The target was LacA, a subunit of galactose-6-phosphate isomerase from Clostridium acetobutylicum. The site consisted mainly of helices and loops, and it mixed hydrophobic side chains with acidic and basic ones.

Target sequence: MKIAIGADTDGFELKEHLKNYLKSKGIEVIDKTPEKGINLVKSASLVAQAVMNKEADRAVAIDEYGAGSFMVGAKHKGIICAEVSDEHSAKMTSQHNSANMLAIGAGIVGKRLAEGMLDAYIAEKYAGGRHQIRVDMLNKML

The starting binder was an antibody Fv: VH: QVQLVQSGAEVKKPGASVKVSCKAFGYIFEDYAIHWVRQAPGQGLEWVGWIIPYYGLINYAQKFQGRVTMTRDTSISTAYMELSRLRSDDTAVYYCARADLRRIKLDIWGQGTMVTVSS VL: DIQMTQSPSSVSASVGDRVTIACRASESVRFLLNWYQQRPGKAPQLLIYAASRLHSGVPSRFSGSGSGTDFTLTINSLQPEDFATYYCQQAASINLTFGGGTKLEIK

Computed backbone of the complex, before any changes:
């Protein structure tokens, strides 16, 4: 599995931490924003494009709230960014394994919580896991 | 010095189209989204859609799907909203607003463009 | 779409009063709730973002609170320039929605 990762200025420090965490688990990581200071629209688009171009299997975008990267990612063709809502989550559960991008808020989650979110996100693919498990973890984090 | 300047008022007949422009000043146009929000006389704010000039990413409110087209010209830092098959209940002031996606807020608003649809 | 309900639809108050405006979302928007002020004949102006954060230049008599589905805008010691219409707007969805507005009138 290859994961494209990127962040704007606000998400940069968390991105560096999660990049190292993923590498420690044997995941190939493609850092699309190795330098600090990239604008949110560009950082989210770069990782979404990496998945669209089949350079990576999944994308992780980090900004202050996560919501901006979600909005940008959600409108890229072929990208389904992970989001949280009761009705929307139920539809996502029926579609199973459709999310190929995750948006994370560095001002919302701490480092350990973000690690757990990525573990759940990756474990669903490898274990044939449930959409519900990933959604339950996100709901508990919020 | 950050501002959005919109095109002038329009008077249209039912069935026509209108294209409103929104020119950005004082910031990097491609780094933000532009939202379009309308307000019928005496009514509240109604979101029409947004465009992110980078790649021209668009999202329309369901009510306007099929009648609205949002475009931009990055060389002149200008966003456009075109509304077709106008009807009398499209009479409104149309605002463009810059969205700061870091904080998901509409922090700069244009002055508004009055579009009147009457026979 | 996430439905936003404001109450009251209008309120009459005097200079110096404390005014509270409520906004309820049909589902959780977490802290992603903004407040706008619109004076007659003018474009809306941002007051508060992320439920409680004052936008630059907004007087400290304005405050916001709440999370999830229930939010409040409070104006302490009302001033003449505060007579306007106030709108909440959720920022949690890619499809933005506004509340119906609360008109604040001089008593």
């Amino acid at each position: 599995m290859k994961i494209a990762i990127g962040a704007d200025t606000d998400g940069f420090e968390l991105k560096e931490h999660l990049k190292n965490y993923l590498k420690s688990k044997g995941i190939e990581v493609i850092d699309k924003t190795p330098e600090k200071g990239i604008n949110l629209v560009k950082s989210a688009s770069l990782v979404a494009q990496a998945v669209m171009n089949k350079e990576a299997d999944r994308a992780v975008a980090i900004d202050e709230y996560g919501a901006g990267s979600f909005m940008v990612g959600a409108k890229h063709k072929g990208i389904i960014c992970a989001e949280v809502s009761d009705e929307h989550s139920a539809k996502m559960t029926s579609q199973h394994n459709s999310a190929n991008m995750l948006a994370i808020g560095a001002g919302i989650v701490g480092k350990r919580l973000a690690e757990g979110m990525l573990d759940a996100y990756i474990a669903e693919k490898y274990a044939g896991g449930r959409h519900q498990i990933r959604v339950d973890m996100l709901n508990k984090m919020l | 010095q950050v501002q959005l300047v919109q095109s002038g008022a329009e008077v249209k007949k039912p069935g026509a189209s209108v294209k409103v422009s929104c020119k950005a000043f004082g910031y990097i146009f491609e780094d933000y989204a532009i939202h379009w929000v309308r307000q019928a006389p005496g009514q509240g704010l109604e979101w029409v859609g947004w465009i992110i000039p980078y790649y021209g990413l668009i999202n329309y409110a369901q009510k306007f799907q099929g009648r609205v087209t949002m475009t931009r010209d990055t060389s002149i830092s200008t966003a456009y909203m075109e509304l077709s098959r106008l009807r009398s209940d499209d009479t409104a002031v149309y605002y463009c607003a810059r969205a700061d996606l870091r904080r998901i807020k509409l922090d700069i608003w244009g002055q508004g463009t009055m579009v009147t649809v009457s026979s | 779409d996430i439905q936003m309900t404001q109450s009251p639809s209008s309120v009459s108050a005097s200079v110096g009063d404390r005014v509270t405006i409520a906004c309820r979302a049909s589902e959780s928007v977490r802290f992603l709730l903004n407040w706008y002020q619109q004076r007659p004949g003018k474009a809306p102006q941002l007051l508060i973002y992320a439920a409680s954060r004052l936008h630059s230049g907004v007087p400290s008599r304005f405050s916001g609170s709440g999370s999830g589905t229930d939010f409040t805008l409070t104006i302490n010691s009302l001033q003449p320039e505060d007579f306007a219409t106030y709108y909440c707007q959720q920022a949690a969805s890619i499809n933005l929605t506004f509340g119906g507005g609360t008109k604040l009138e001089i008593k």

Positions were numbered sequentially along each chain. All structures and binding effects were computed rather than measured, so they may be mistaken. Each mutant was made from, and compared with, the baseline, meaning the best design so far.

The first mutant combined W to Y at heavy-chain position 50 with Y to I at light-chain position 49. The tryptophan had rested against target K75, and the tyrosine had grazed target Y65. The predicted effect was strongly negative. No reliable binding pose emerged, so neither replacement could be singled out.

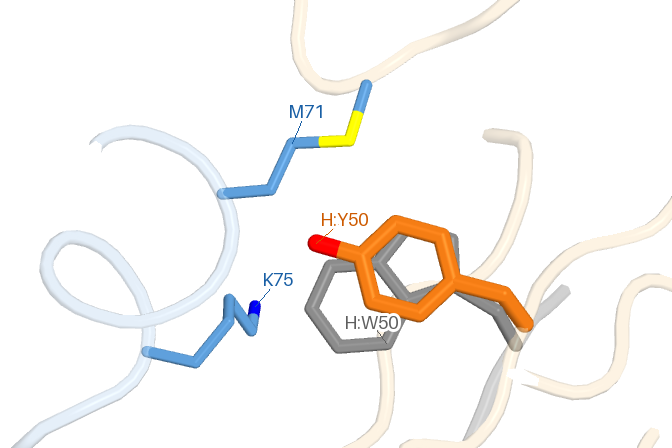
W to Y at heavy-chain position 50, with the old side chain gray, the new one orange, and target M71 and K75 blue. In every panel, a dashed line is a polar contact in that particular model; only those that persist from model to model count as bonds in the text.

Next came W to F at heavy-chain position 50 and L to M at heavy-chain 101, where the original residues touched target K75 and L40, respectively. The predicted effect was negative. Phenylalanine still met K75, while methionine lay against target M71 instead of L40. Either the smaller ring or the lost leucine contact may have loosened the fit.

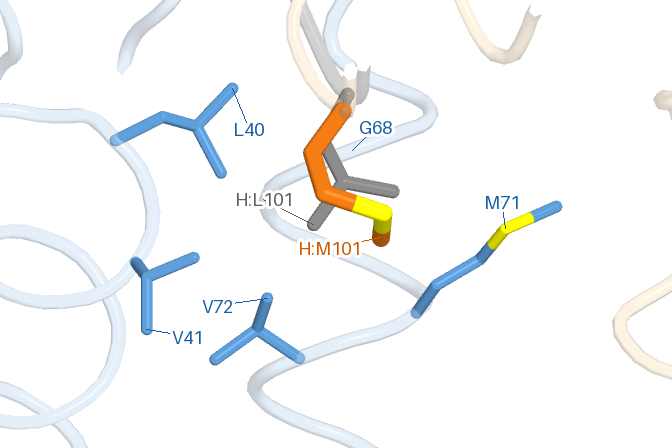
L to M at heavy-chain position 101, near target L40 and M71.

Heavy-chain N59 lay against target K75, and heavy-chain R102 formed a salt bridge with target D10. Changing N to W at position 59 and R to Y at 102 had a large negative predicted effect. The complex could not be modelled with confidence, leaving added bulk and lost charge as possible causes.

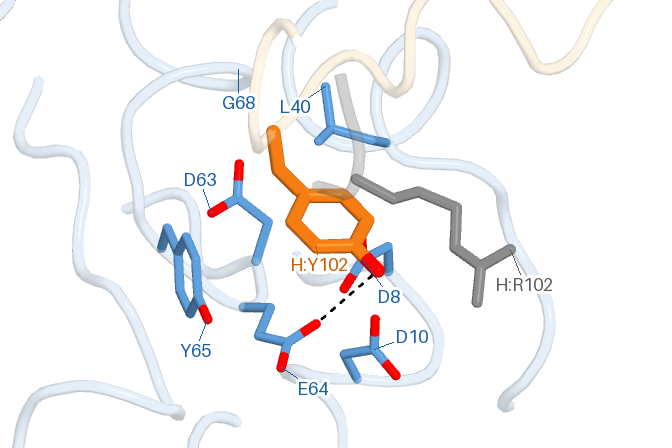
R to Y at heavy-chain position 102, near target D8, D10 and E64.

A triple mutant carried E to Y at heavy-chain position 30, I to F at heavy-chain 52 and L to K at light-chain 96. The isoleucine had contacted target V41 and V72, while the glutamate and leucine had brushed target V41 and M71, respectively. The predicted effect was sharply negative, and the pose was uncertain. A larger ring or a new charge may have suited this hydrophobic surface poorly.

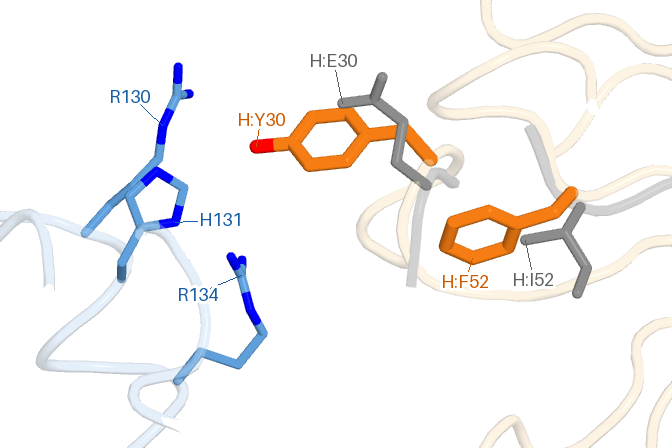
E to Y at heavy-chain position 30 and I to F at 52, with the old binder overlaid on the new pose, near target R130, H131 and R134.

D to Y at heavy-chain position 31, beside target N39, was paired with E to Q at light-chain 27, which had no consistent partner. The predicted effect was roughly neutral. Tyrosine kept the N39 contact, suggesting a tolerant position, although heavy-chain Y55 lost its hydrogen bond to target Q49.

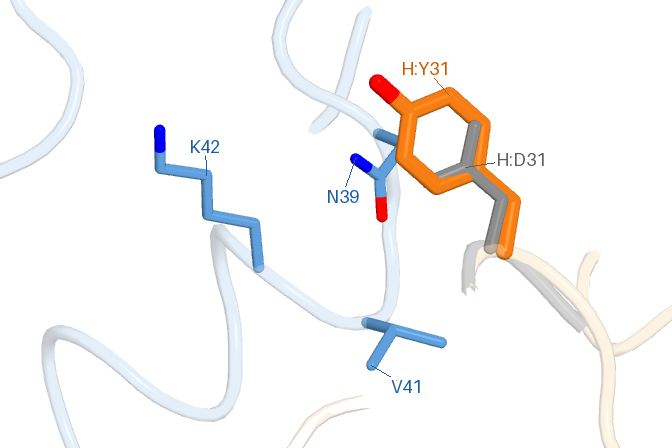
D to Y at heavy-chain position 31, near target N39, V41 and K42.

A to S at light-chain position 91 altered a residue that scarcely reached target M71. This had little predicted effect. Serine made no lasting contact, and gains and losses elsewhere apparently balanced.

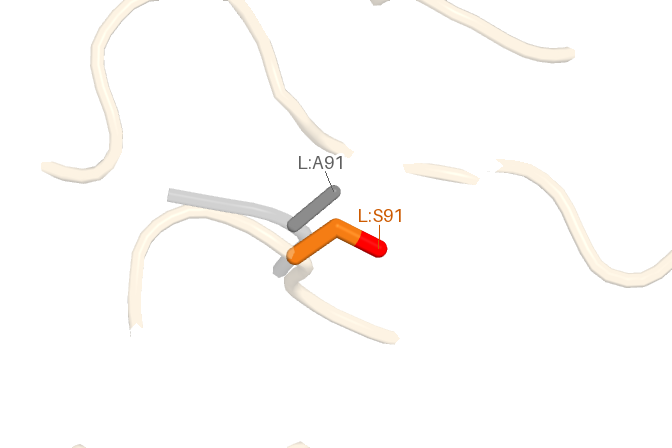
A to S at light-chain position 91, with no target residue close enough to draw.

Another mutant joined L to Q at heavy-chain position 57 with I to D at light-chain 94. The leucine had covered target K75 and H76, and the isoleucine target F70 and M71. A strongly negative predicted effect followed, with no dependable pose. Burying aspartate against hydrophobic residues would probably have been costly, though glutamine may also have contributed.

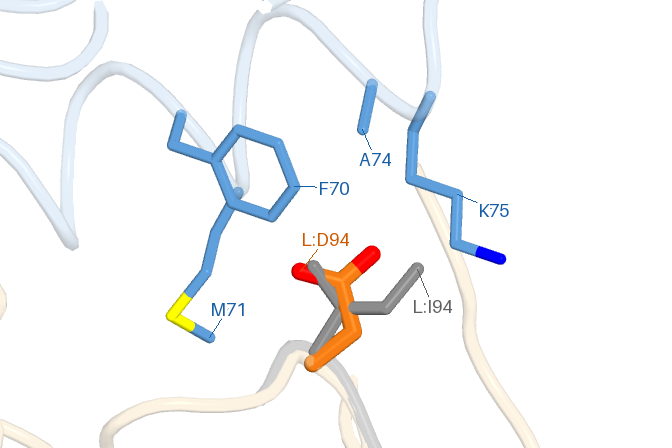
I to D at light-chain position 94, near target F70 and M71.

Y to D at heavy-chain position 54 removed a ring from target V41 and K42. With it came Y to I at light-chain 49 and A to W at light-chain 50, where the old residues met target Y65, the tyrosine only faintly. The predicted effect was heavily negative. Without a trustworthy pose, lost aromatic packing and crowding by tryptophan remained guesses.

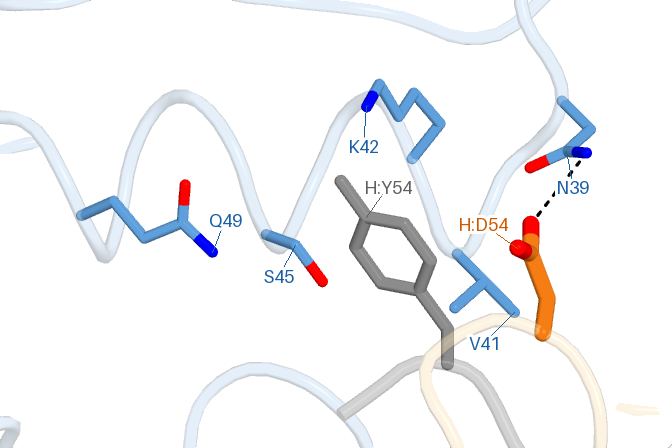
Y to D at heavy-chain position 54, near target V41, K42 and S45.

I to L at light-chain position 94 reshaped the side chain lying on target F70 and M71. The predicted effect was positive, and this mutant became the baseline. Leucine kept both contacts and also reached target A74. Because the two side chains are isomers, the gain probably came from shape, with a branch farther from the backbone fitting this patch better.

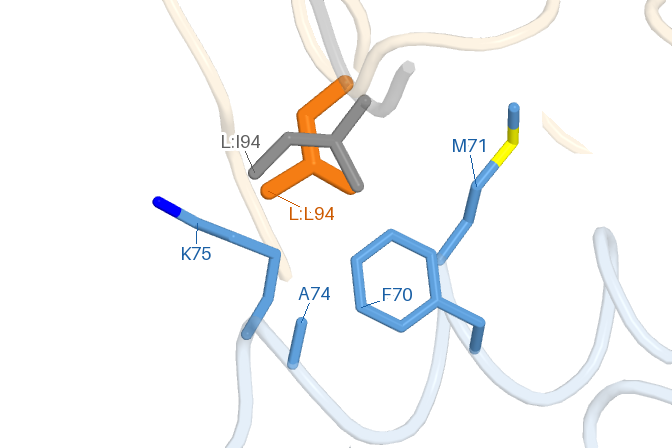
I to L at light-chain position 94, near target F70, M71 and A74.

On this baseline, Y to E at heavy-chain position 54 accompanied R to H at heavy-chain 103. The tyrosine had touched target V41 and K42, while the arginine had paired with target D10 and leaned on target Y65. Overall, the predicted effect was about neutral. Glutamate kept V41 and formed a salt bridge with K42, and histidine kept Y65 but exchanged D10 for a hydrogen bond to target E64. New charge pairing may have offset the lost bridge.

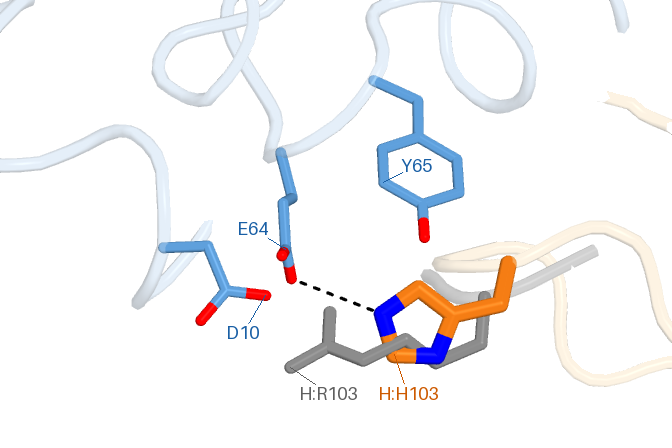
R to H at heavy-chain position 103, near target D10, E64 and Y65.

Three heavy-chain replacements followed: N to W at position 59 and R to H at both 102 and 103. The asparagine had only skimmed target K75, whereas both arginines had formed salt bridges with target D10. The predicted effect was severely negative, and no convincing pose was found. Histidine, being mostly uncharged, probably complemented this acidic region poorly, but the tryptophan could also have been responsible.

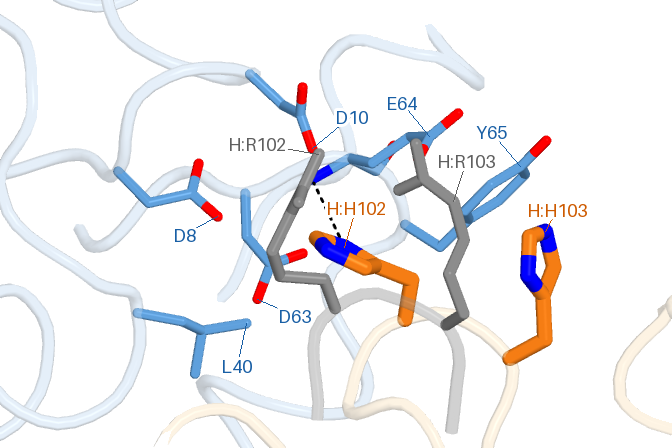
R to H at heavy-chain positions 102 and 103, near target D10, E64 and Y65.

The next mutant had D to E at heavy-chain position 31 and I to T at heavy-chain 58. The aspartate had made a hydrogen bond to target N39 and a salt bridge to target K42, and the isoleucine's backbone had hydrogen-bonded to target K75. The predicted effect was negligible. Glutamate retained only packing against N39, while the backbone bond survived, presumably because it needed no particular side chain.

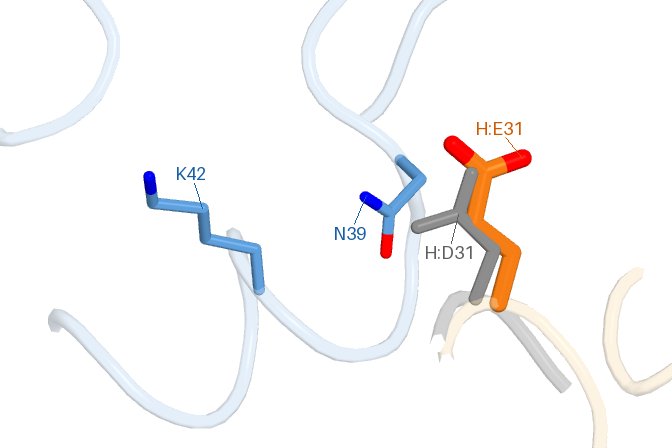
D to E at heavy-chain position 31, near target N39 and K42.

Those two replacements were then repeated with R to E at light-chain position 30, whose arginine had formed a salt bridge with target E83. This time the predicted effect was strongly negative. The light-chain glutamate merely grazed target S85, and contacts with target Q49 and H76 disappeared. Since the pair alone had been neutral, the charge reversal was the likely cause, turning attraction to E83 into repulsion.

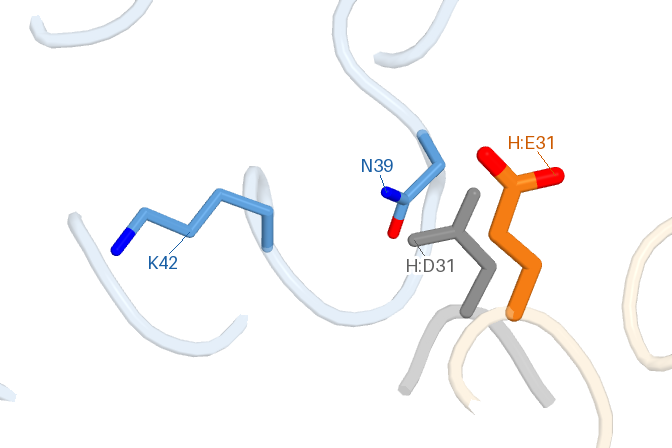
D to E at heavy-chain position 31 in this mutant, beside target N39 and K42.

L to W at heavy-chain position 101 enlarged the residue resting on target L40. The predicted effect was large and negative. Tryptophan reached target L40, V41, G68 and M71, but heavy-chain I52 and Y54 lost V41, and heavy-chain L57 lost target H76. The ring seemed to gain its contacts by displacing its neighbours.

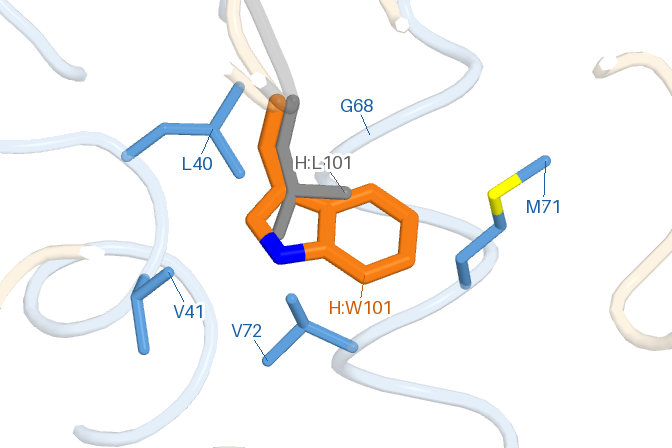
L to W at heavy-chain position 101, among target L40, V41, G68 and M71.

R to H at heavy-chain position 103 was also tried alone, removing an arginine that engaged target D10 and Y65. Its predicted effect was negative. Histidine touched Y65 and hydrogen-bonded to target E64, apparently a poor trade for the salt bridge. This suggested that glutamate at heavy-chain 54 had compensated earlier.

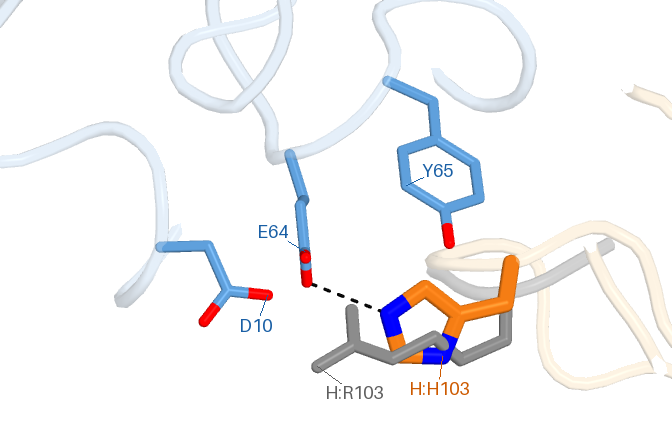
The lone R to H replacement at heavy-chain position 103, near target D10, E64 and Y65.

D to E at heavy-chain position 31 returned alongside Y to V at heavy-chain 55 and L to F at light-chain 96. The aspartate had engaged target N39 and K42, the tyrosine had touched target S45 and hydrogen-bonded to target Q49, and the leucine had lacked a stable contact. Together they had a positive predicted effect and were carried forward. Glutamate stayed against N39, valine only brushed target S45, Q49 and H76, and phenylalanine settled onto target M71. That added hydrophobic contact was a plausible explanation, although no mutant isolated it.

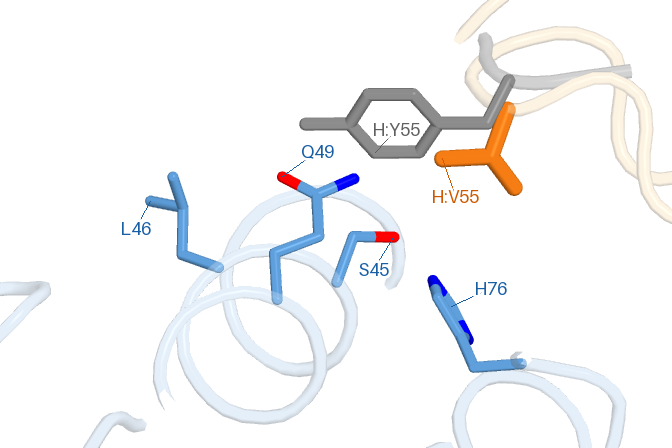
Y to V at heavy-chain position 55, near target S45, Q49 and H76.

I to M at heavy-chain position 104 came with R to K at light-chain 53. The isoleucine had contacted target A67 and M71, and the arginine had lightly touched target Y65. The predicted effect was slightly positive, so both entered the baseline. Methionine kept only A67 and lysine stayed marginal, but heavy-chain W50 and L101 now met M71, hinting at modest repacking.

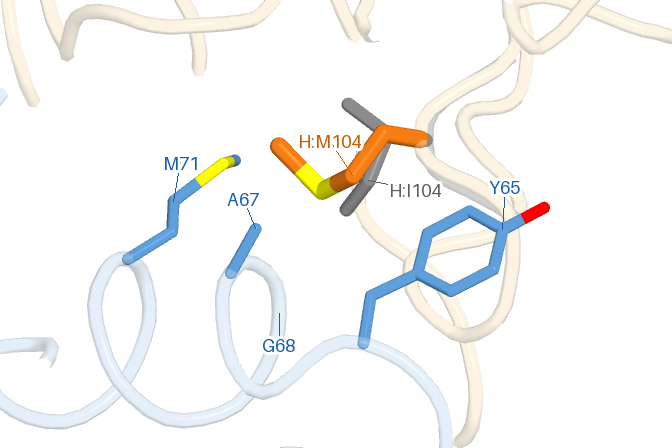
I to M at heavy-chain position 104, near target A67 and M71.

N to H at heavy-chain position 59 replaced a residue that lay against target K75 and hydrogen-bonded to it. The predicted effect was essentially neutral, and the baseline stood. Histidine preserved both interactions, which probably explained the tie despite shifts elsewhere.

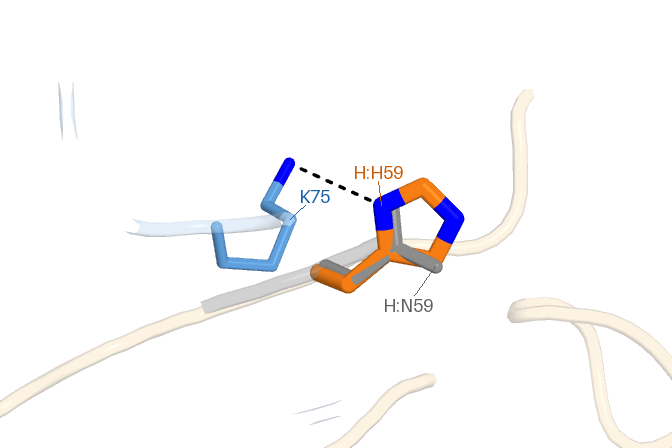
N to H at heavy-chain position 59, beside target K75.

The best design therefore carried heavy-chain E31, V55 and M104 with light-chain K53, L94 and F96. Its predicted binding was far better than that of the start, and its interface was modelled with confidence.

Final sequence: VH: QVQLVQSGAEVKKPGASVKVSCKAFGYIFEEYAIHWVRQAPGQGLEWVGWIIPYVGLINYAQKFQGRVTMTRDTSISTAYMELSRLRSDDTAVYYCARADLRRMKLDIWGQGTMVTVSS VL: DIQMTQSPSSVSASVGDRVTIACRASESVRFLLNWYQQRPGKAPQLLIYAASKLHSGVPSRFSGSGSGTDFTLTINSLQPEDFATYYCQQAASLNFTFGGGTKLEIK

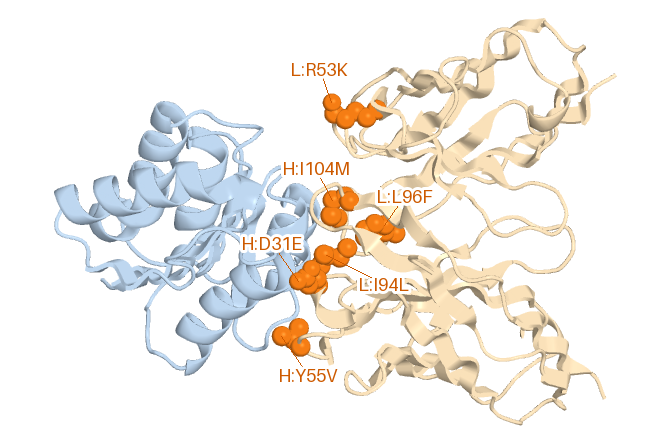
The final complex, with the target pale blue, the binder pale orange and side chains that differed from the start as orange spheres.

Taken together, the predictions favored well-fitted hydrophobic side chains around target M71: leucine at light-chain 94 and heavy-chain 101 and, less certainly, light-chain F96 and heavy-chain W50 and M104. They also favored arginine at light-chain 30 and heavy-chain 103, facing target E83 and D10. Heavy-chain I52, L57 and R102 seemed worth keeping, though none was changed alone. Heavy-chain 31 tolerated variety, and heavy-chain 59 accepted asparagine or histidine as a hydrogen-bonding partner for target K75. The predictions argued against excess bulk at heavy-chain 101, against removing or reversing the positive charges opposite the target's acids, and probably against placing charge on its hydrophobic patch.